# A nanobody against ribonuclease P protein component 1

A glutamate projects from a β-strand of ribonuclease P protein component 1 from Thermoplasmata, offering a binder both a charged tip for hydrogen bonds and a short carbon stem to lean on. This protein is the target, and the binder is a 126-residue nanobody. All structures and binding effects here are computed, and none has been tested experimentally.

Target sequence: MKAGDFRRRELIGLEVEIVQATCASYLEIRGKVVDETRNTFVIEHEGAEKVVPKECCEFLFREGSHAFKVSGKDIKFRPEDRIKKVR

Starting nanobody: QVQLQESGGGLVQAGGSLRLSCAASGGTSVFSAMAWFRQAPGKAREFAAGINKSGSSIDYEDSVKGRFTISRDNAKNTMYLQMNSLKPEDTAVYYCAATYFTGVLLRDLENLAAYWGKGTQVTVSS

This is the structural model for those sequences.
Amino acid sequence: MKAGDFRRRELIGLEVEIVQATCASYLEIRGKVVDETRNTFVIEHEGAEKVVPKECCEFLFREGSHAFKVSGKDIKFRPEDRIKKVR
Amino acid sequence: QVQLQESGGGLVQAGGSLRLSCAASGGTSVFSAMAWFRQAPGKAREFAAGINKSGSSIDYEDSVKGRFTISRDNAKNTMYLQMNSLKPEDTAVYYCAATYFTGVLLRDLENLAAYWGKGTQVTVSS
């Protein structure tokens, strides 16, 4: 899947890893996306829910046998709102 | 942040042995899966061997089965490839790859791994 297509899809349920972040405490957070807000993901990490800001992070999402990398700045807003905001 | 560094490549006569190492630095977590890929001149990169975190799942490309042994030392965050009975067709650049994604098929690391080394050259002379 090409990077541009992620902006039109739901990310809840996908396995995710934070591969770059401005704050080191977000690095190595990984697991399943269980919720998404305008500016955050909620990721189930090692049995606990972690709230991760989108804007300061780069994410690697898994879909089946493929992965795609996304800058959090490019996926702000929930999926339904992203369709309205994507240029 | 996380970096993978291969070592142990070189020139060896056919029938000889080499041991490759892939050391990870910059992370505190043990990878869920690691693998070796190789790329011969003019060919696509191909899976050679893979191993999950515990070593309970190991996979080999058919042409290396019985000659190559993959292992890992999680305390040192290092993966190894013992390569015995080397053949000229084993000549390639060998890359290590790793992922934190769980439940992966080891051969899928070509598409799933976020972390790759720069490669180490293995040359087997006849």

Residues are numbered sequentially along each chain, without an antibody numbering scheme. The glutamate is the target's E17. The nanobody's CDR3 loop lies across it and reaches the target's L60, R62, S65 and H66, while CDR1 meets the target's R30. Each trial mutates the nanobody and is compared with the baseline, the best design so far.

## The surface around E17 and R62

Trial 1 combines G27A in CDR1 with Y100W in CDR3. G27 has no steady target contact, while Y100 rests against the target's E17 and R30. The variant is predicted to bind more weakly and is set aside. It has no reliable pose, so contacts cannot explain the loss, though the larger indole may be hard to accommodate in this version of the loop.

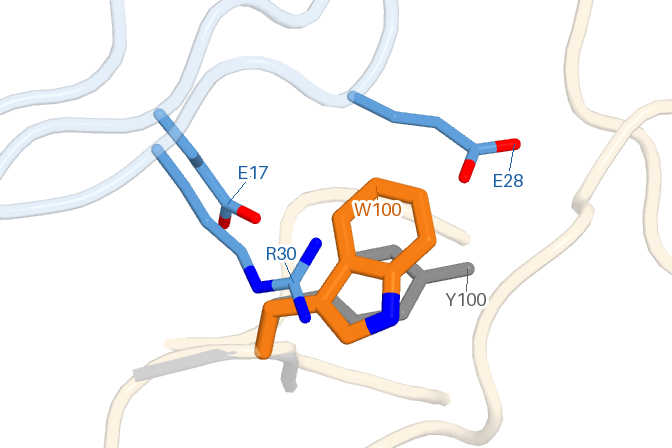
Y100W beside target E17, E28 and R30, with the old side chain gray, the new one orange and target residues blue. The close-ups each come from a single predicted structure, whose polar contacts are dashed; the description keeps to bonds found in a majority of the models.

Trial 2 pairs Y100W with A114L. Besides the tyrosine on E17 and R30, this replaces an alanine that just grazes the target's L60. Predicted affinity falls sharply, and the baseline stands. The complex cannot be modeled with confidence; enlarging both side chains might crowd the interface, but neither can be blamed alone.

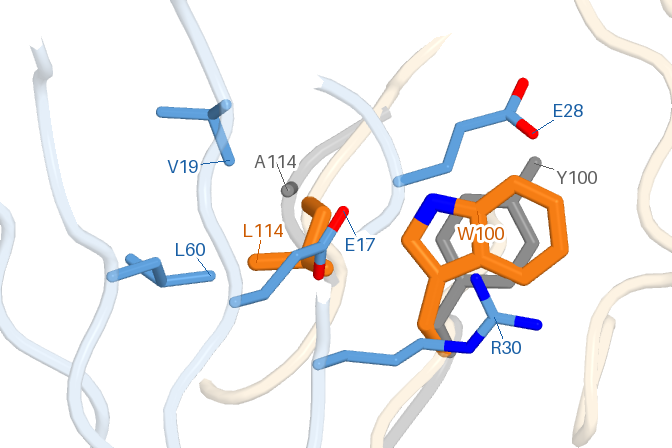
Y100W and A114L, overlaid on the earlier pose, with target E17, V19, E28, R30 and L60.

Trial 3 makes G27A and G103N. G27 has no regular partner, and G103 only brushes the target's R62. The variant ranks about the same, so the baseline is unchanged. A27 makes no steady contact either, while N103 forms a backbone hydrogen bond with R62. Both mutations seem tolerated, which points to the tryptophan as the likelier problem in trial 1.

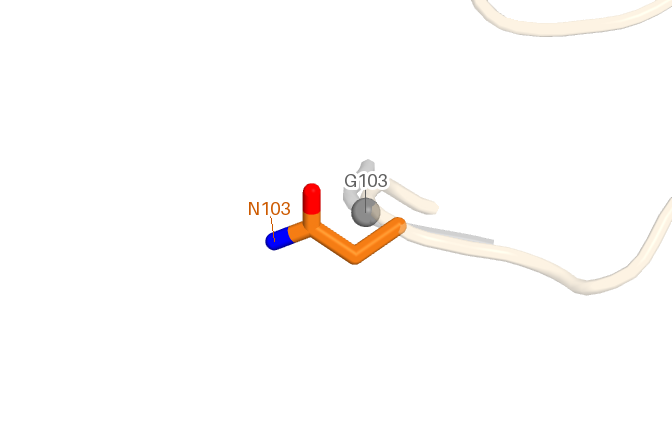
G103N, with no target residue near enough to be drawn.

## The loop at S65 and H66

Trial 4 introduces Y100R, N111T and L112R. Y100 lies on the target's E17 and R30, N111 on H66, and L112 on R62, S65 and H66. This is a much poorer predicted binder, with no dependable pose, and it is dropped. Each new arginine replaces a packing side chain near a target arginine, so charge repulsion is one possible cause.

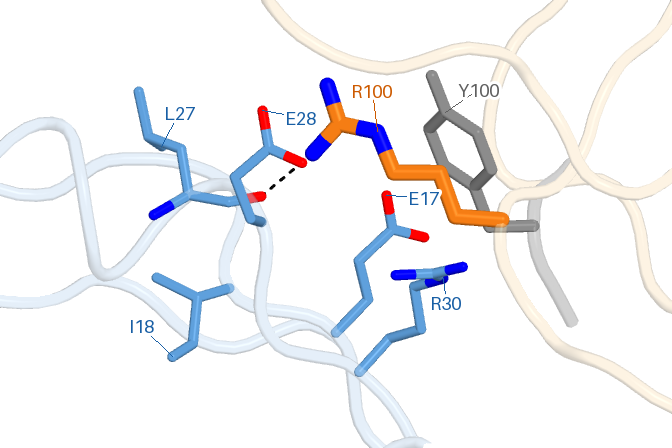
Y100R with target E17, I18, L27, E28 and R30.

Trial 5 tries Y100W with E110L, exchanging the tyrosine on E17 and R30 and a glutamate with no steady target contact. It scores below the baseline and is not kept. The pose is again uncertain. Tryptophan has now fared poorly with three different partners, suggesting that it does not suit the starting loop.

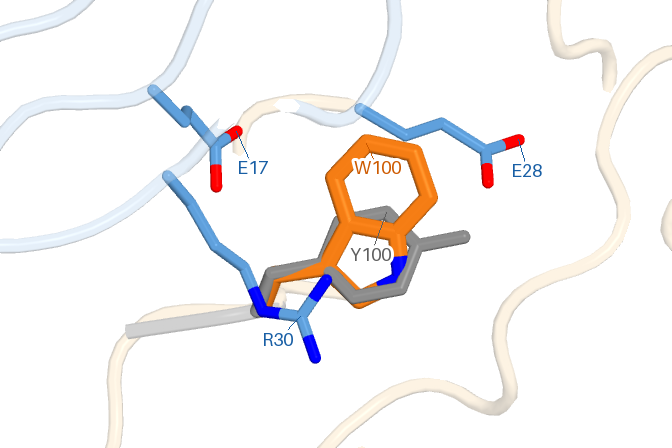
Y100W near target E17, E28 and R30.

Trial 6 brings together S29Y, G103K and L112Q. S29 hydrogen-bonds to the target's R30, G103 skims R62, and L112 sits against R62, S65 and H66. Predicted binding is far weaker, leaving the baseline in place. No trustworthy pose emerges. Removing the small serine, placing lysine near R62 and making position 112 polar could each contribute.

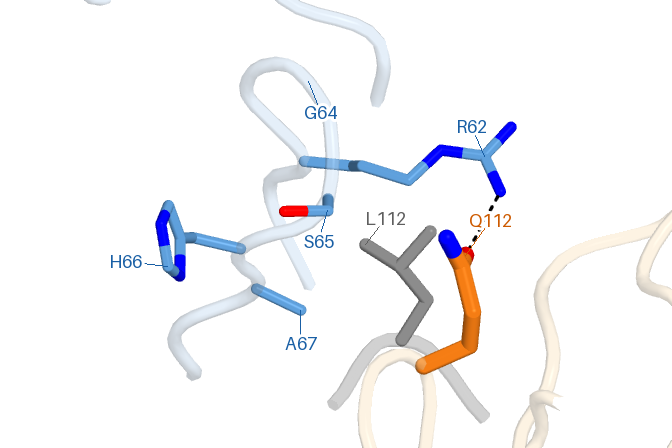
L112Q with target R62, G64, S65, H66 and A67.

Trial 7 makes N111I and L112Q, changing the asparagine on the target's H66 and the leucine on R62, S65 and H66. The variant ranks far worse and is discarded. Its placement is unresolved, but a greasy side chain at 111 apparently cannot make up for a polar one at 112.

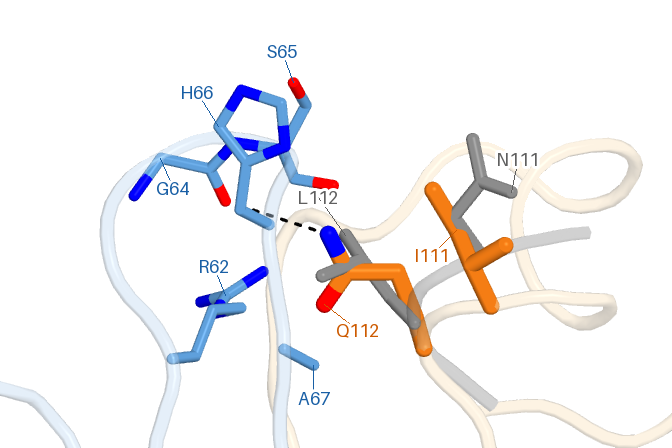
N111I and L112Q with target R62, G64, S65, H66 and A67.

## CDR3 along the E15–E17 strand

Trial 8 combines Y100W, G103N and Y115H. Y100 contacts the target's E17 and R30, G103 lightly touches R62, and Y115 both leans on E17 and hydrogen-bonds to it. The design is predicted to bind more tightly and becomes the baseline.

W100 makes a backbone hydrogen bond with E17 and covers E17, E28 and R30. N103 forms its backbone bond with R62, and H115 keeps the hydrogen bond to E17 without the packing. The binder's T99 and the F101 backbone also gain bonds to E17, and S29 gains a backbone bond with the target's E28. Perhaps the smaller histidine, or N103, lets the loop settle in a way that accommodates tryptophan. All three mutations go forward, with the credit shared.

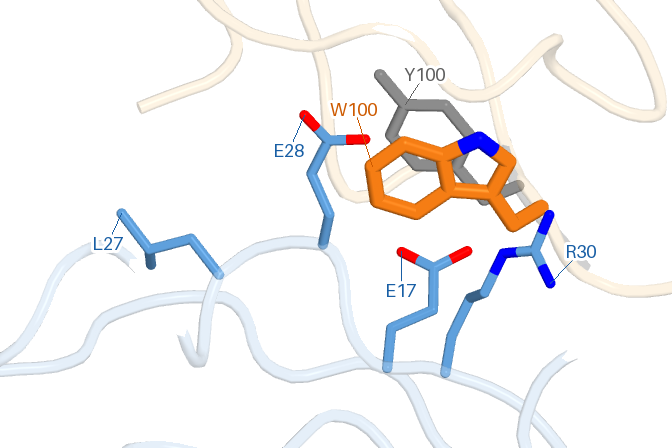
Y100W with target E17, L27, E28 and R30.

Trial 9 tests F101Y with D108E. F101 lies across the target's E15, V16, E17, L60 and R62, with a backbone bond to E17, whereas D108 hardly reaches S65. Predicted affinity falls steeply, so neither mutation is kept. There is no reliable pose to inspect, but so enclosed a ring may have no room or partner for an added hydroxyl.

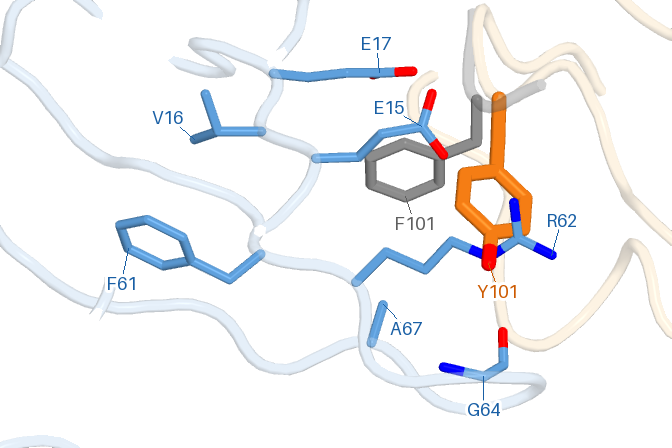
F101Y, overlaid on the earlier pose, with target E15, V16, E17, F61, R62, G64 and A67.

Trial 10 makes G26N, F101L and V104I. G26 grazes the target's E28 and V104 grazes R62, while F101 spans the patch from E15 to R62. The result scores far below the baseline and is dropped. Its pose is uncertain. Leucine keeps the hydrophobic character but lacks the broad, flat face, so this trial and the previous one suggest a close fit for phenylalanine, though neither changes it alone.

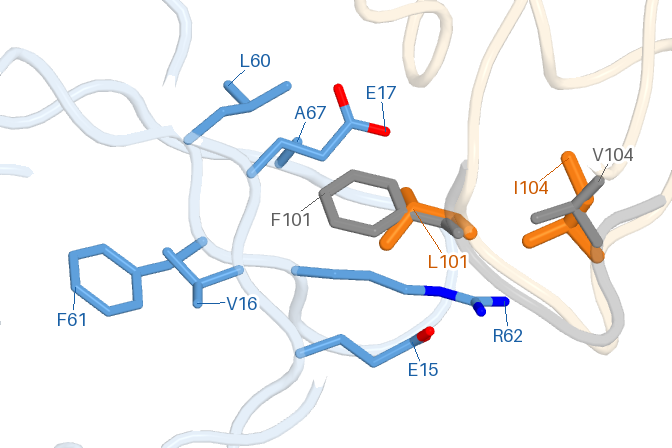
F101L and V104I, overlaid on the earlier pose, with target E15, V16, E17, L60, F61, R62 and A67.

Trial 11 pairs G27D with L112G. G27 now just touches the target's E28, and L112 still rests on R62, S65 and H66. The variant is predicted to bind much more weakly and is left behind, with no convincing pose. Glycine removes the leucine's packing surface entirely, and aspartate may be repelled by E28.

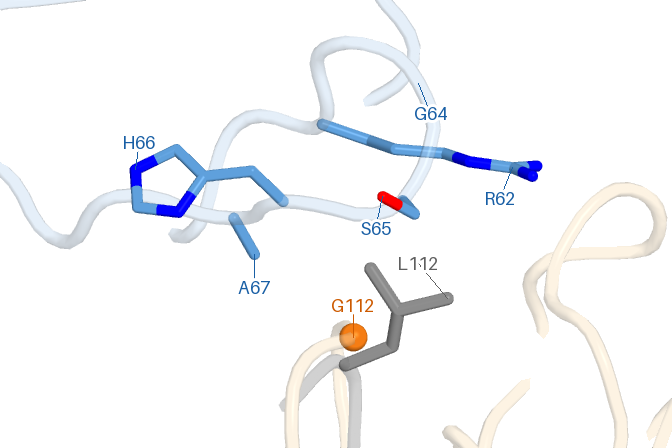
L112G, overlaid on the earlier pose, with target R62, G64, S65, H66 and A67.

Trial 12 applies W100Y and H115Y while retaining N103. W100 covers the target's E17, E28 and R30 and has a backbone bond to E17; H115 also bonds to E17. This design ranks worse, so W100 and H115 stay.

Y115 bonds to and leans on E17 again, but Y100 lacks the backbone bond and the E28 contact. The binder's T99 loses its bond to E17, and S29 its bonds to E28. In agreement with trial 3, N103 alone seems insufficient, and the gain appears to need W100 and H115 together, or at least one of them.

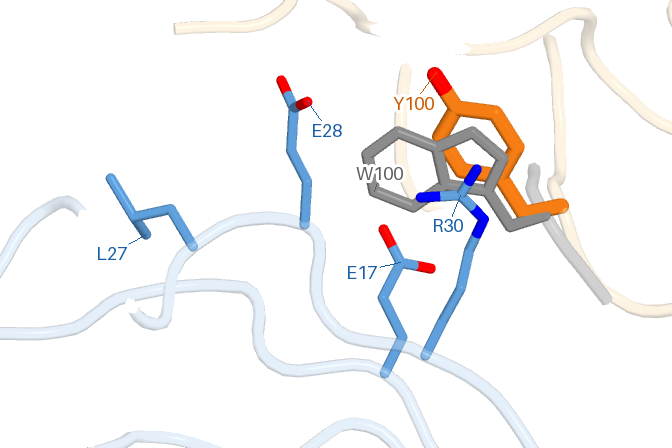
W100Y with target E17, L27, E28 and R30.

## V19, L60 and the neighboring contacts

Trial 13 introduces E110L and A114L. E110 has no steady target contact, and A114 only skims the target's E17, V19 and L60. Predicted affinity rises, and this becomes the baseline.

L114 packs against V19, plausibly burying hydrophobic surface that alanine could barely reach, while L110 has no steady partner. In CDR1, S29 gains a hydrogen bond to the target's E46, and T28 and S29 lose theirs to the target's E28. Both mutations appeared in poorer variants in trials 2 and 5, so their value seems to depend on the surrounding loop.

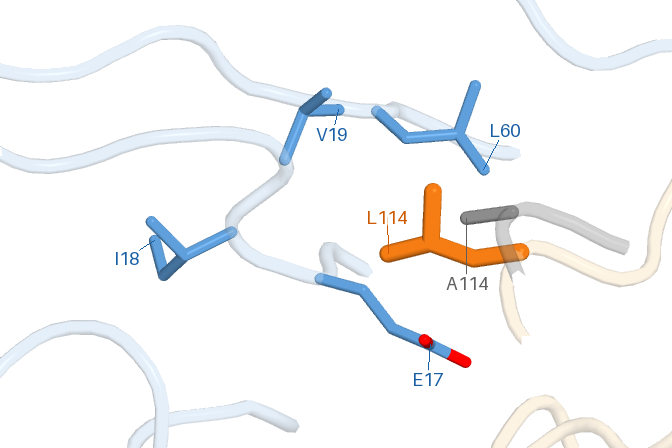
A114L with target E17, I18, V19 and L60.

Trial 14 makes N103R and L112F. N103 has a backbone bond with the target's R62, and L112 now lies against S65, H66 and A67. The variant is a far poorer predicted binder and is not kept. With no reliable pose, the reasons are tentative: arginine may repel R62, and phenylalanine may be too bulky for the leucine's place.

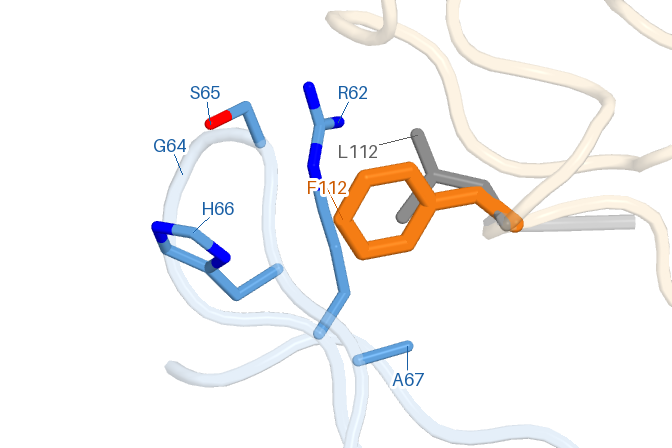
L112F, overlaid on the earlier pose, with target R62, G64, S65, H66 and A67.

Trial 15 combines T99F and N103T. T99 hydrogen-bonds to the target's E17, and N103 has its backbone bond with R62. The design ranks much worse, and the baseline holds. Its pose is undetermined. Phenylalanine has no hydroxyl to offer E17, and a β-branched threonine may disfavor a backbone shape that glycine and asparagine adopt easily.

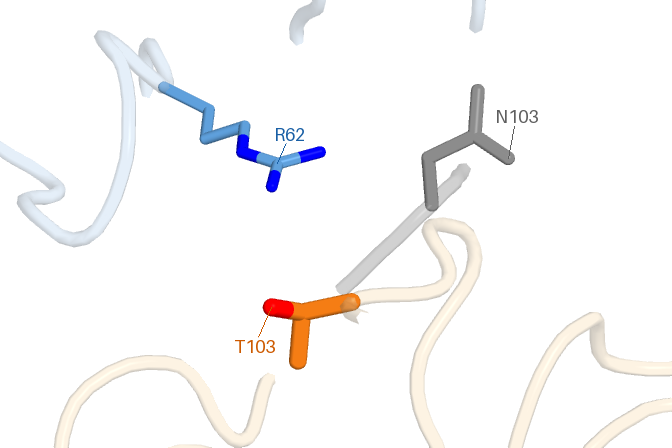
N103T, overlaid on the earlier pose, with target R62.

## CDR1 and the two flanks of CDR3

Trial 16 makes G27A and V30P in CDR1, where neither old residue has a steady target contact. The design is predicted to bind more tightly and takes over as the baseline. Neither new residue has a steady contact either, but the binder's T28 gains a hydrogen bond to the target's R30. Alanine and proline both restrict the backbone, so they may help hold CDR1 in a useful shape.

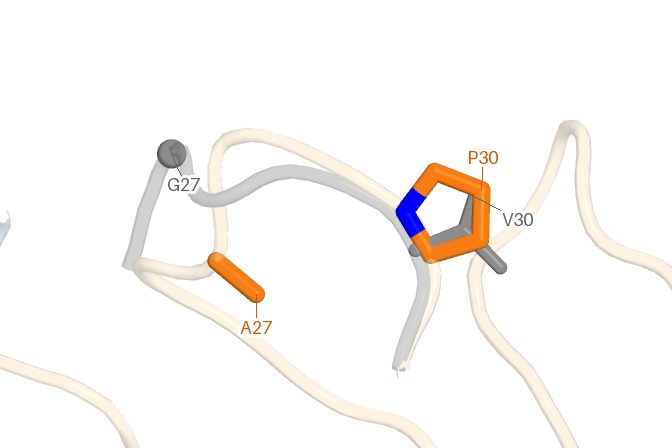
G27A and V30P, with the old binder overlaid on the new pose and no target residue near enough to be drawn.

Trial 17 pairs W100Y with L112Q. W100 rests on the target's E17 and R30, with a backbone bond to E17, and L112 rests on S65, H66 and A67. Predicted affinity drops a long way, and the variant is discarded. No dependable pose remains. Since Y100 is compatible with a defined pose in other designs, losing the leucine is the likelier cause.

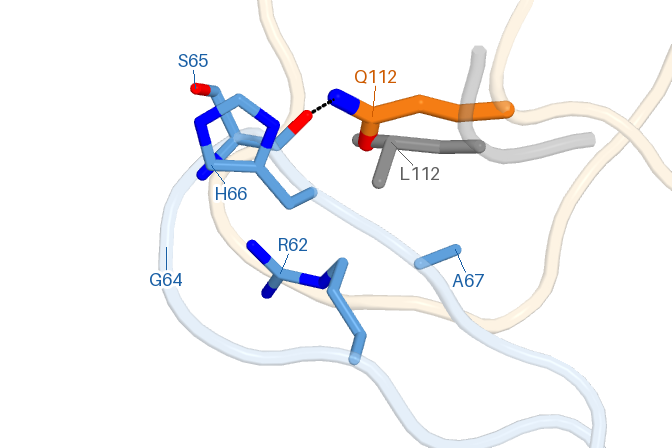
L112Q beside target R62, G64, S65, H66 and A67.

Trial 18 applies W100Y and L114A. W100 has the same contacts with the target's E17 and R30, while L114 lies against E17, V19 and L60. The variant scores below the baseline, so both larger residues stay.

Y100 preserves the tryptophan's contacts, but A114 packs only on E17. The binder's T28 loses its bond to R30 and T102 its packing on E15, although L112 regains contact with R62. Uncovering V19 and L60 is a plausible cost, though the smaller ring at 100 may also contribute.

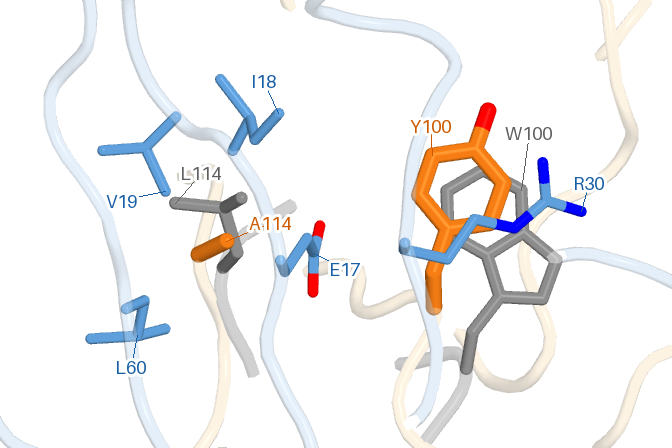
W100Y and L114A with target E17, I18, V19, R30 and L60.

Trial 19 makes L112R and L114Y, replacing the leucine on the target's S65, H66 and A67 and the leucine on E17, V19 and L60. Predicted binding is much weaker, and the baseline is retained. The model cannot place this variant reliably. Arginine puts a charge where leucine packed, and tyrosine may overfill the space beside V19.

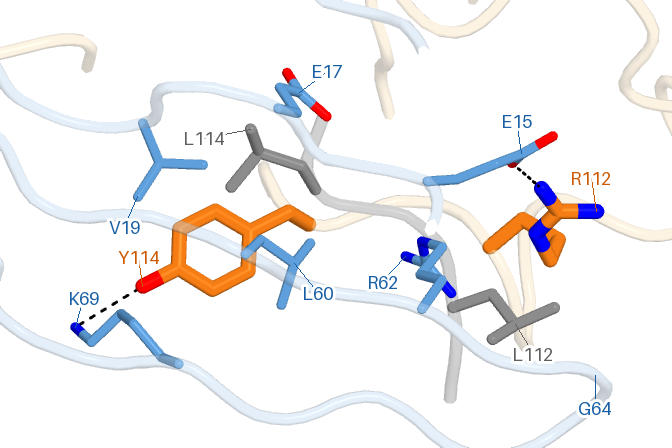
L112R and L114Y with target E15, E17, V19, L60, R62, G64 and K69.

## The assembled interface

The best design overall comes from trial 16 and carries G27A, V30P, Y100W, G103N, E110L, A114L and Y115H. It ranks far better than the starting nanobody, and its interface is modeled with confidence.

Final nanobody: QVQLQESGGGLVQAGGSLRLSCAASGATSPFSAMAWFRQAPGKAREFAAGINKSGSSIDYEDSVKGRFTISRDNAKNTMYLQMNSLKPEDTAVYYCAATWFTNVLLRDLLNLALHWGKGTQVTVSS

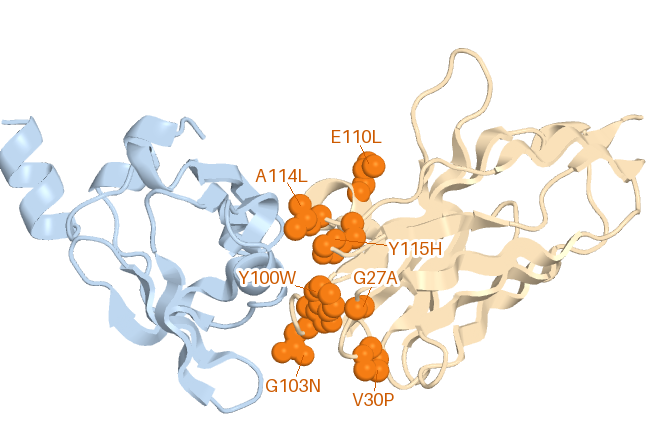
The whole final complex, with the target pale blue, the binder pale orange and side chains that differ from the start shown as orange spheres.

The predictions favor a binder that surrounds the target's E17 with hydrogen bonds, here from T99, H115 and the backbone at W100. Tryptophan at 100 covers E17 and R30, but it appears only in favorable designs that also have N103 and H115. Beside it, phenylalanine is preferred at 101 for the patch formed by the target's E15, V16, E17, L60 and R62. The binder's T102 bonds to E15 and, like N103, makes a backbone bond with R62.

On the flanks, the models favor medium-sized hydrophobic side chains: leucine at 112 against the target's S65, H66 and A67, and leucine at 114 against V19 and L60. In CDR1, they favor the small hydroxyl-bearing T28 and S29 facing the target's R30, with S29 also reaching E46, in a loop that A27 and P30 may stiffen.

The predictions argue against replacing F101 or L112, adding positive charge near the target's R30 or R62, or putting a bulky ring at 99. Every such variant ranks far worse, although each carries other mutations too, so these warnings rest on combinations rather than isolated changes.